Our target is Stage III sporulation protein D, from Oscillospiraceae.

Target sequence: MKERAVRLGEYIAEHGATVRSTARVFGISKSTVHKDISARLPAVQPALYEEVKAIIEKNKQERHIRGGMATKRKYAAQRQREQGR

Starting nanobody, numbered sequentially along the chain: QVQLVESGGGLVQAGGSLKVSCAASGRTFSKLSIAWFRQAPGKEREFVSGITFSGRTKYADSVKGRFTISRDNTKNTVSLQMDSLKPEDTAVYYCAASELFGFRGLRPENLDYWGQGTQVTVSS

Here is the predicted structure of the unmutated complex.
């Protein structure tokens, strides 16, 4: 049986989901999702935690960048580096 | 921009072993999710195995227990060790990569970079 932190992490990793949308789907608060992801998940599945952390950070970066850049979302999944503009 | 080159294919007898490797060029290897697909003549390309940037793995049911995927970020390679080979494993093996994190990065619609393939032939 998978504990909640793992189920939350797997959902985020599978869908590229935000903390907010994940909380809505699981019927729990955003702070509960955040606590499970930040405190519990690294202890039980560190590799999954690394992926989830990367996704959350990418989602924050995409919100910041989205304004002037139409639909170039796939590039935000990259290393968050410049493409040598 | 990522370029992928497969190597290690060849002819092997049923029951034997073979290791295929995927070398990636570019500075982002450690952030890539990498999958192996295979295609036999007259058949559709099918998922074999994949590994995320953090080392989580997936296998098609037909290869579980026989194939092992691994990555070496110091050599910028992903390898597929294939044991207990069967004639049904005969195919061109392709590596493919995604910059998406998580298992969603292993789905074929999200794999943006593909190698040219390496032939694996398993004789009876």
């Amino acid at each position: 049986m998978k504990e909640r932190a793992v189920r939350l992490g797997e959902y985020i990793a599978e869908h590229g989901a935000t903390v907010r949308s994940t909380a809505r789907v699981f019927g729990i608060s955003k702070s509960t999702v955040h606590k499970d992801i930040s405190a519990r998940l690294p202890a039980v599945q560190p590799a999954l935690y690394e992926e989830v952390k990367a996704i959350i950070e990418k989602n924050k970066q995409e919100r910041h960048i989205r304004g002037g850049m139409a639909t170039k979302r796939k590039y935000a999944a990259q290393r968050q580096r410049e493409q040598g503009r | 921009q990522v370029q992928l080159v497969e190597s290690g294919g060849g002819l092997v007898q049923a029951g034997g072993s073979l290791k295929v490797s995927c070398a990636a060029s570019g500075r982002t290897f450690s952030k890539l999710s990498i999958a192996w697909f295979r295609q036999a003549p007259g058949k559709e390309r099918e998922f074999v195995s994949g590994i995320t940037f953090s080392g989580r793995t997936k296998y098609a049911d037909s290869v579980k227990g026989r194939f092992t995927i691994s990555r070496d970020n110091t050599k910028n390679t992903v390898s597929l060790q294939m044991d207990s080979l069967k004639p049904e494993d005969t195919a061109v093996y392709y590596c493919a990569a995604s910059e998406l994190f998580g298992f969603r990065g292993l789905r074929p619609e999200n794999l943006d970079y593909w190698g040219q393939g390496t032939q694996v032939t398993v004789s009876s």

The structures and binding outcomes we discuss all come from computation, not measurement.

We begin with S54H and L100V, a pair predicted to be strongly affinity-reducing. The binder's Ser54, in CDR2, hydrogen-bonds to the target's Glu51 and the backbone of Ala47, while its Leu100, in CDR3, only grazes target Lys58. The variant cannot be placed reliably on the target. Histidine may be too bulky for the serine's niche, though we cannot separate the two edits.

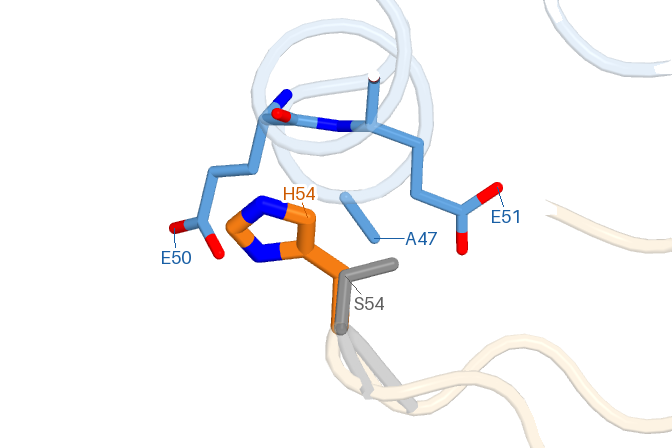
S54H beside target Ala47, Glu50 and Glu51, with the old side chain gray, the new one orange and the target's residues blue. These views use one predicted model apiece and draw its polar contacts as dashes; a bond that most other predictions lack is treated as absent in the text.

Variant T52Y with R56Y behaves as a compromised binder in the prediction. In CDR2, Thr52 hydrogen-bonds to target Glu51, and Arg56 forms a salt bridge with it while resting against Ala47 and Leu48. With tyrosines, no dependable pose emerges. They plausibly crowd the glutamate and leave its charge unpaired, so the starting design remains the current lead.

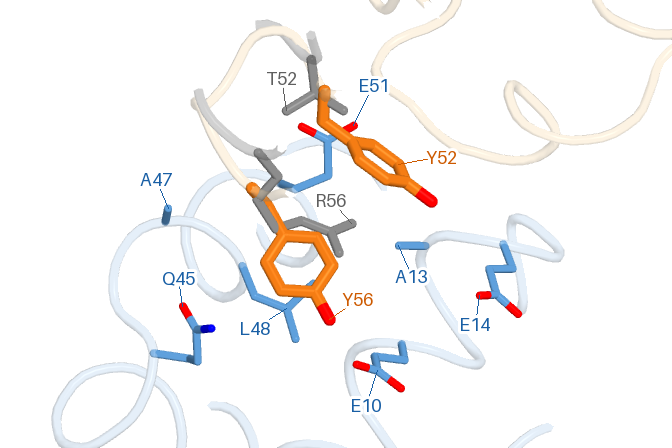
T52Y and R56Y near target Ala47, Leu48 and Glu51.

Set R104F with P108E against the current lead, and its predicted binding is far superior. In CDR3, Arg104 lay against target Glu14 and Gly16. Phe104 keeps those contacts, adds His15 and Arg81, and makes a backbone-to-backbone hydrogen bond with Ala13. The binder's neighboring Phe103 also gains a backbone bond to Ala13 and a contact with Glu14.

The flat ring may seat the loop closely enough for the backbones to pair. Position 108 has no lasting target contact either way, but an indirect contribution is possible. We carry both edits forward.

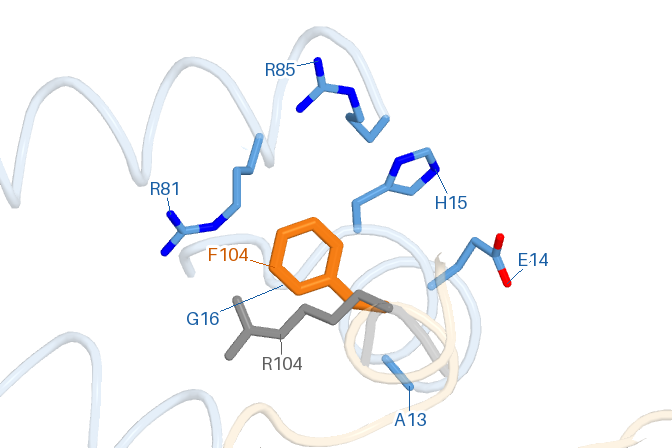
R104F among target Ala13, Glu14, His15, Gly16 and Arg81.

Predicted binding after T52I and G102D is much weaker, with no trustworthy pose. Isoleucine lacks the hydroxyl that binder Thr52 offers to target Glu51. The binder's Gly102 just brushes target Ala13, Glu51 and Ile55, so aspartate would add bulk and put a negative charge near another. Either could be responsible.

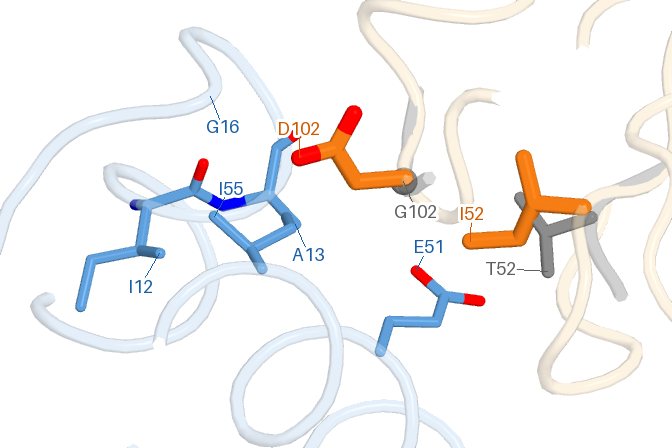
T52I and G102D near target Ala13, Glu51 and Ile55.

With K58R and L100F, modelled binding improves. The binder's Lys58, in CDR2, hardly reached target Glu14, whereas Arg58 forms a salt bridge with it, perhaps thanks to its longer reach. Binder Phe100 rests against the target's own Lys58, as leucine did in the current lead, and a ring suits the hydrocarbon stretch of a lysine. The pair shares the credit and becomes the current lead.

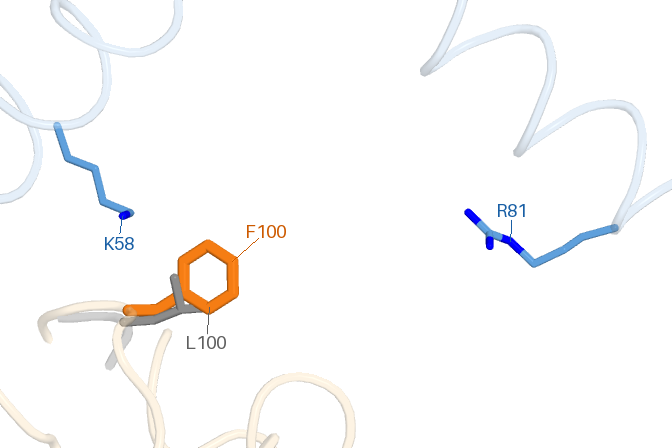
L100F with target Lys58 and Arg81.

We annotate F53W with G102V as sharply affinity-reducing in the model. The binder's Phe53 lies on a target helix, across Glu50, Glu51 and Ala54. Tryptophan enlarges that ring, and valine puts a branched side chain where Gly102 skims the surface. The pose becomes uncertain, possibly because one or both lack room.

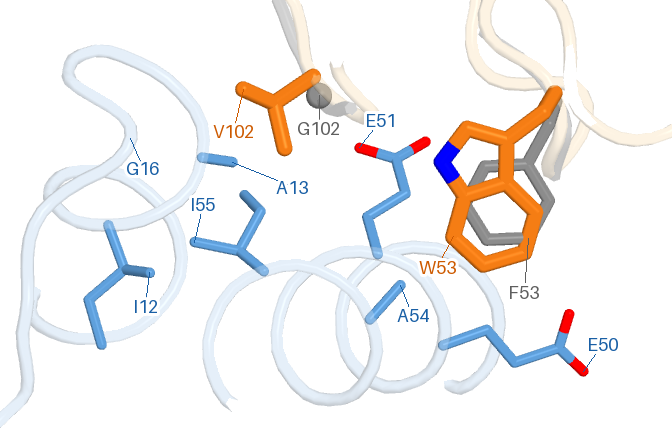
F53W and G102V near target Ala13, Glu50, Glu51, Ala54 and Ile55.

Variant F101Y with F104P is predicted to behave as a severely compromised binder, and it finds no convincing placement. Binder Phe101 covers target Ala54, Ile55 and Lys58, a largely nonpolar patch where a hydroxyl could be costly to bury. Proline at 104 removes the ring lying over target Glu14 to Gly16. It also lacks a backbone NH and constrains the loop, which could disturb the pairing with Ala13.

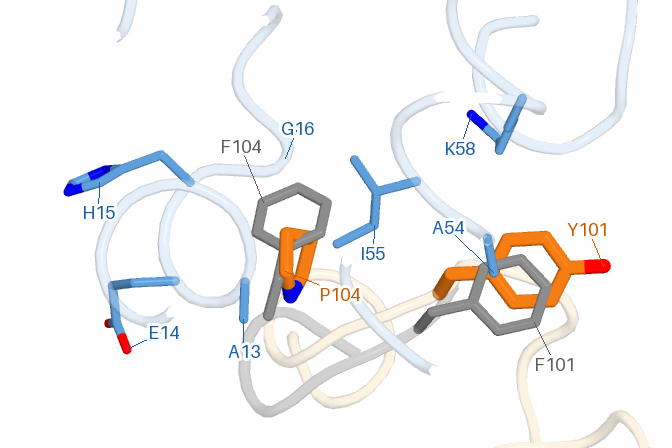
F101Y and F104P with target Ala13 to Gly16, Ala54, Ile55 and Lys58.

When F53W with F104P is set against the current lead, its computed binding is far inferior. Again we have no reliable pose. The edits disturb both the binder's ring on the helix at target Ala54 and its ring by Gly16. Each has now appeared in two losing pairs, which makes both suspect without isolating either.

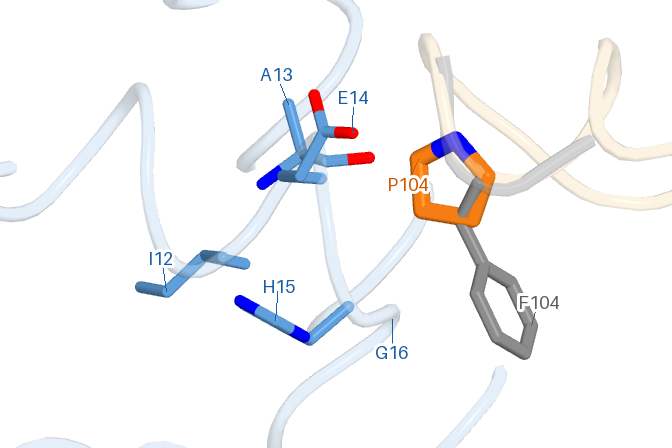
F104P beside target Ile12 through Gly16.

Binding after F103L and F104R is expected to be much weaker. Both binder phenylalanines make backbone bonds to target Ala13, and without their rings the placement is uncertain. Notice that Arg104 is the starting residue, which lacked that bond. These side chains may hold the backbone in position, though the leucine's part is unresolved.

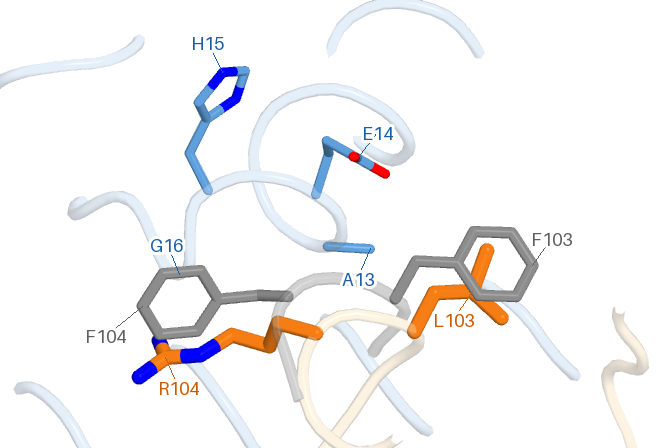
F103L and F104R beside target Ala13, Glu14, His15 and Gly16.

Predicted binding of the target after L111M improves. Neither leucine nor methionine at this CDR3 position keeps a steady contact with the target, so the contacts do not explain the gain. A more flexible side chain might help the loop settle, but that is conjecture. Met111 joins the current lead.

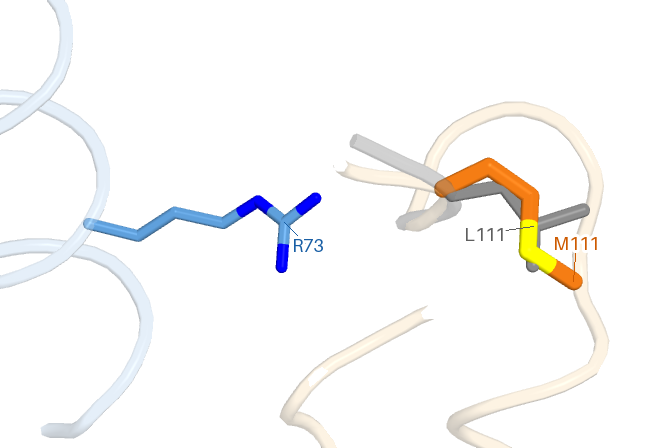
L111M with target Arg73.

The predicted annotation for S98K is strongly affinity-reducing. Neither residue at this CDR3 position engages the target consistently, yet binder Phe101 loses its contacts with target Ala54 and Ile55, and Phe103 loses its backbone bond to Ala13. I infer that the long, charged lysine shifts the loop. A residue can matter without being part of the interface.

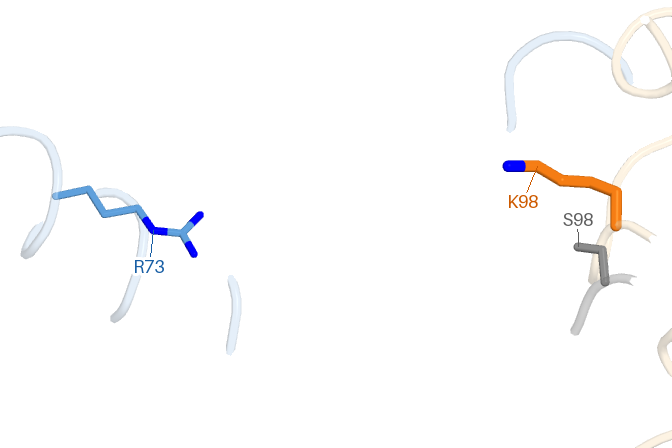
S98K with target Arg73.

Variant F101G with F103S behaves as a badly compromised binder in the model, with no credible pose. Glycine removes the binder's cover over target Ala54, Ile55 and Lys58. Serine could in principle keep the backbone bond from 103 to target Ala13, but losing two rings probably leaves the loop looser and the interface less filled.

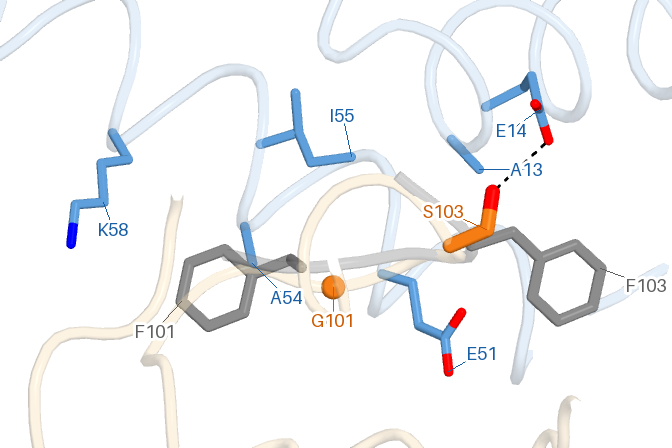
F101G and F103S near target Ala13, Ala54, Ile55 and Lys58.

We set F104H against the current lead and find its predicted binding inferior. His104 retains the backbone bond to target Ala13 and the contacts with His15 and Gly16, and even adds a hydrogen bond to the His15 backbone. However, it gives up contact with Glu14, and binder Arg107 loses its hydrogen bond to His15. This single edit suggests that a larger, nonpolar ring is worth more here than the added hydrogen bond.

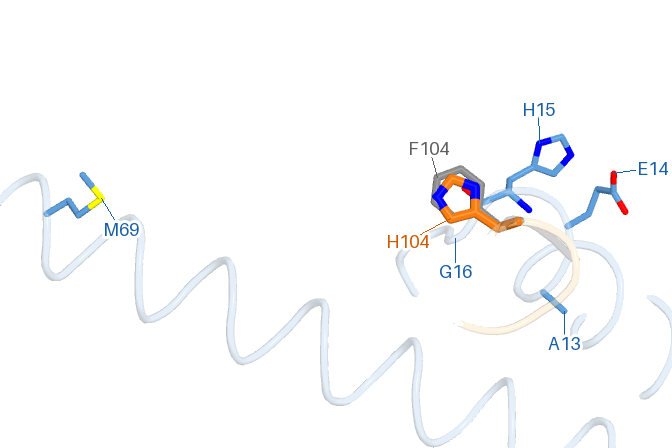
F104H beside target Ala13, Glu14, His15 and Gly16.

Computed binding after R56K and G102R is much weaker, and the pose is unresolved. Lysine keeps the charge of binder Arg56, but lacks the broad guanidinium group that suits a salt bridge with target Glu51. Arginine at 102 introduces a long side chain into what looks like a tight spot. Either or both may be at fault.

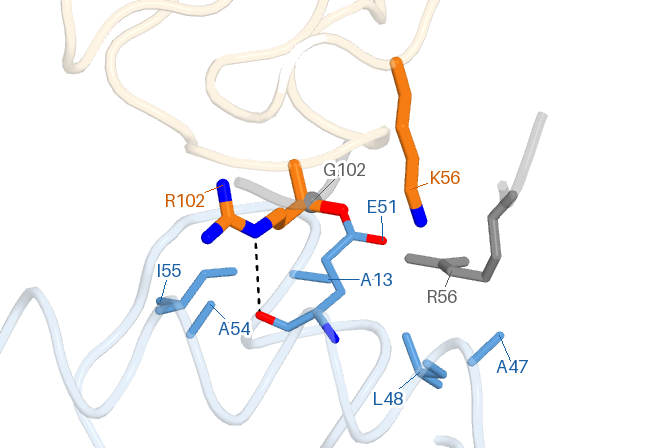
R56K and G102R near target Ala13, Ala47, Leu48, Glu51 and Ile55.

After T52S and E109Y, predicted binding deteriorates sharply, leaving no dependable placement. Serine keeps the hydroxyl of binder Thr52 but drops a methyl group that may help it nestle against target Glu51. Glu109, in CDR3, has no lasting target contact, so any effect of replacing it may be indirect. The contacts do not readily explain so large a loss.

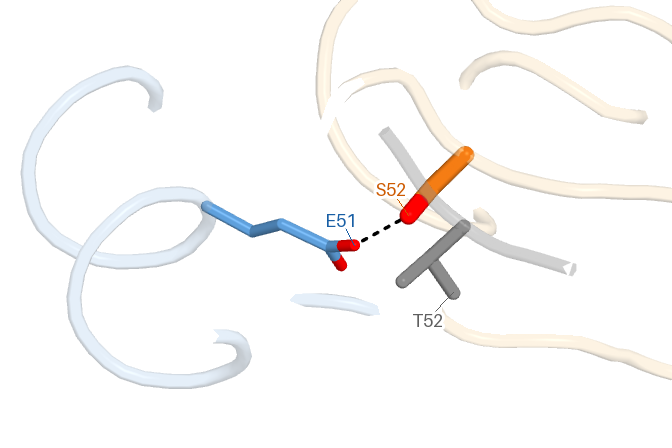
T52S beside target Glu51.

For S54R with E109W, the annotation is a large predicted drop in affinity, again without a reliable pose. Arginine might seem a good partner for target Glu51, but binder Ser54 fits closely between that glutamate and the Ala47 backbone. Like histidine, arginine may be too large there. Tryptophan at 109, which replaces a residue outside the interface, could also disturb CDR3.

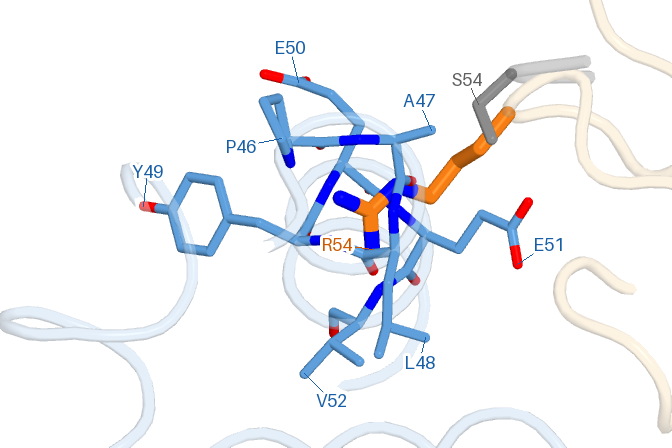
S54R beside target Pro46 through Val52, including Ala47 and Glu51.

The best design overall therefore carries K58R, L100F, R104F, P108E and L111M. It is predicted to bind far better than the starting nanobody, and its interface is modelled with confidence.

Final sequence: QVQLVESGGGLVQAGGSLKVSCAASGRTFSKLSIAWFRQAPGKEREFVSGITFSGRTRYADSVKGRFTISRDNTKNTVSLQMDSLKPEDTAVYYCAASEFFGFFGLREENMDYWGQGTQVTVSS

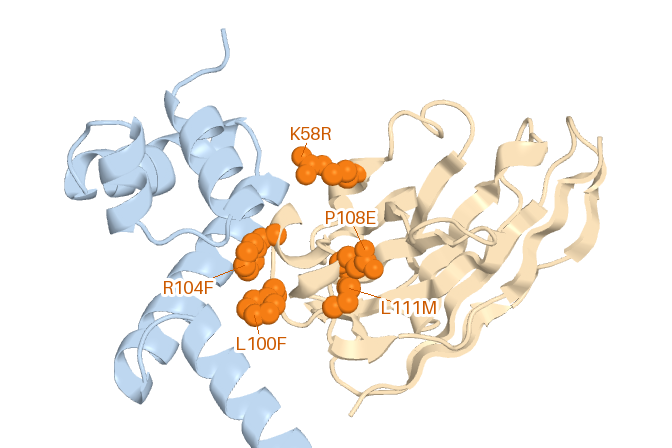
The final complex, with the target pale blue, the binder pale orange and the side chains that differ from the start as orange spheres.

So what does this target want? Around its Glu51, the predictions favor small hydroxyl side chains at binder positions 52 and 54, threonine and serine, with Arg56 supplying a salt bridge and Phe53 lying along the helix. They favor phenylalanines at binder 100, against target Lys58, and at 101, over Ala54, Ile55 and Lys58.

At the target's Ala13 to Gly16, they favor binder Phe103 and Phe104, whose backbones bond to Ala13. The binder's Arg58 pairs with target Glu14, and its Arg107 hydrogen-bonds to the Glu14 backbone and to His15. Away from the interface, methionine is preferred to leucine at binder 111.

As for what to avoid in the binder, the clearest predicted penalties are for lysine at 98 and histidine at 104, each tested alone. Paired edits also caution against enlarging Ser54, Phe53 or Gly102, replacing Thr52 or Arg56, and altering the rings at 101, 103 and 104. The predictions favor a compact polar grip on the target's Glu51 beside a well-seated aromatic CDR3.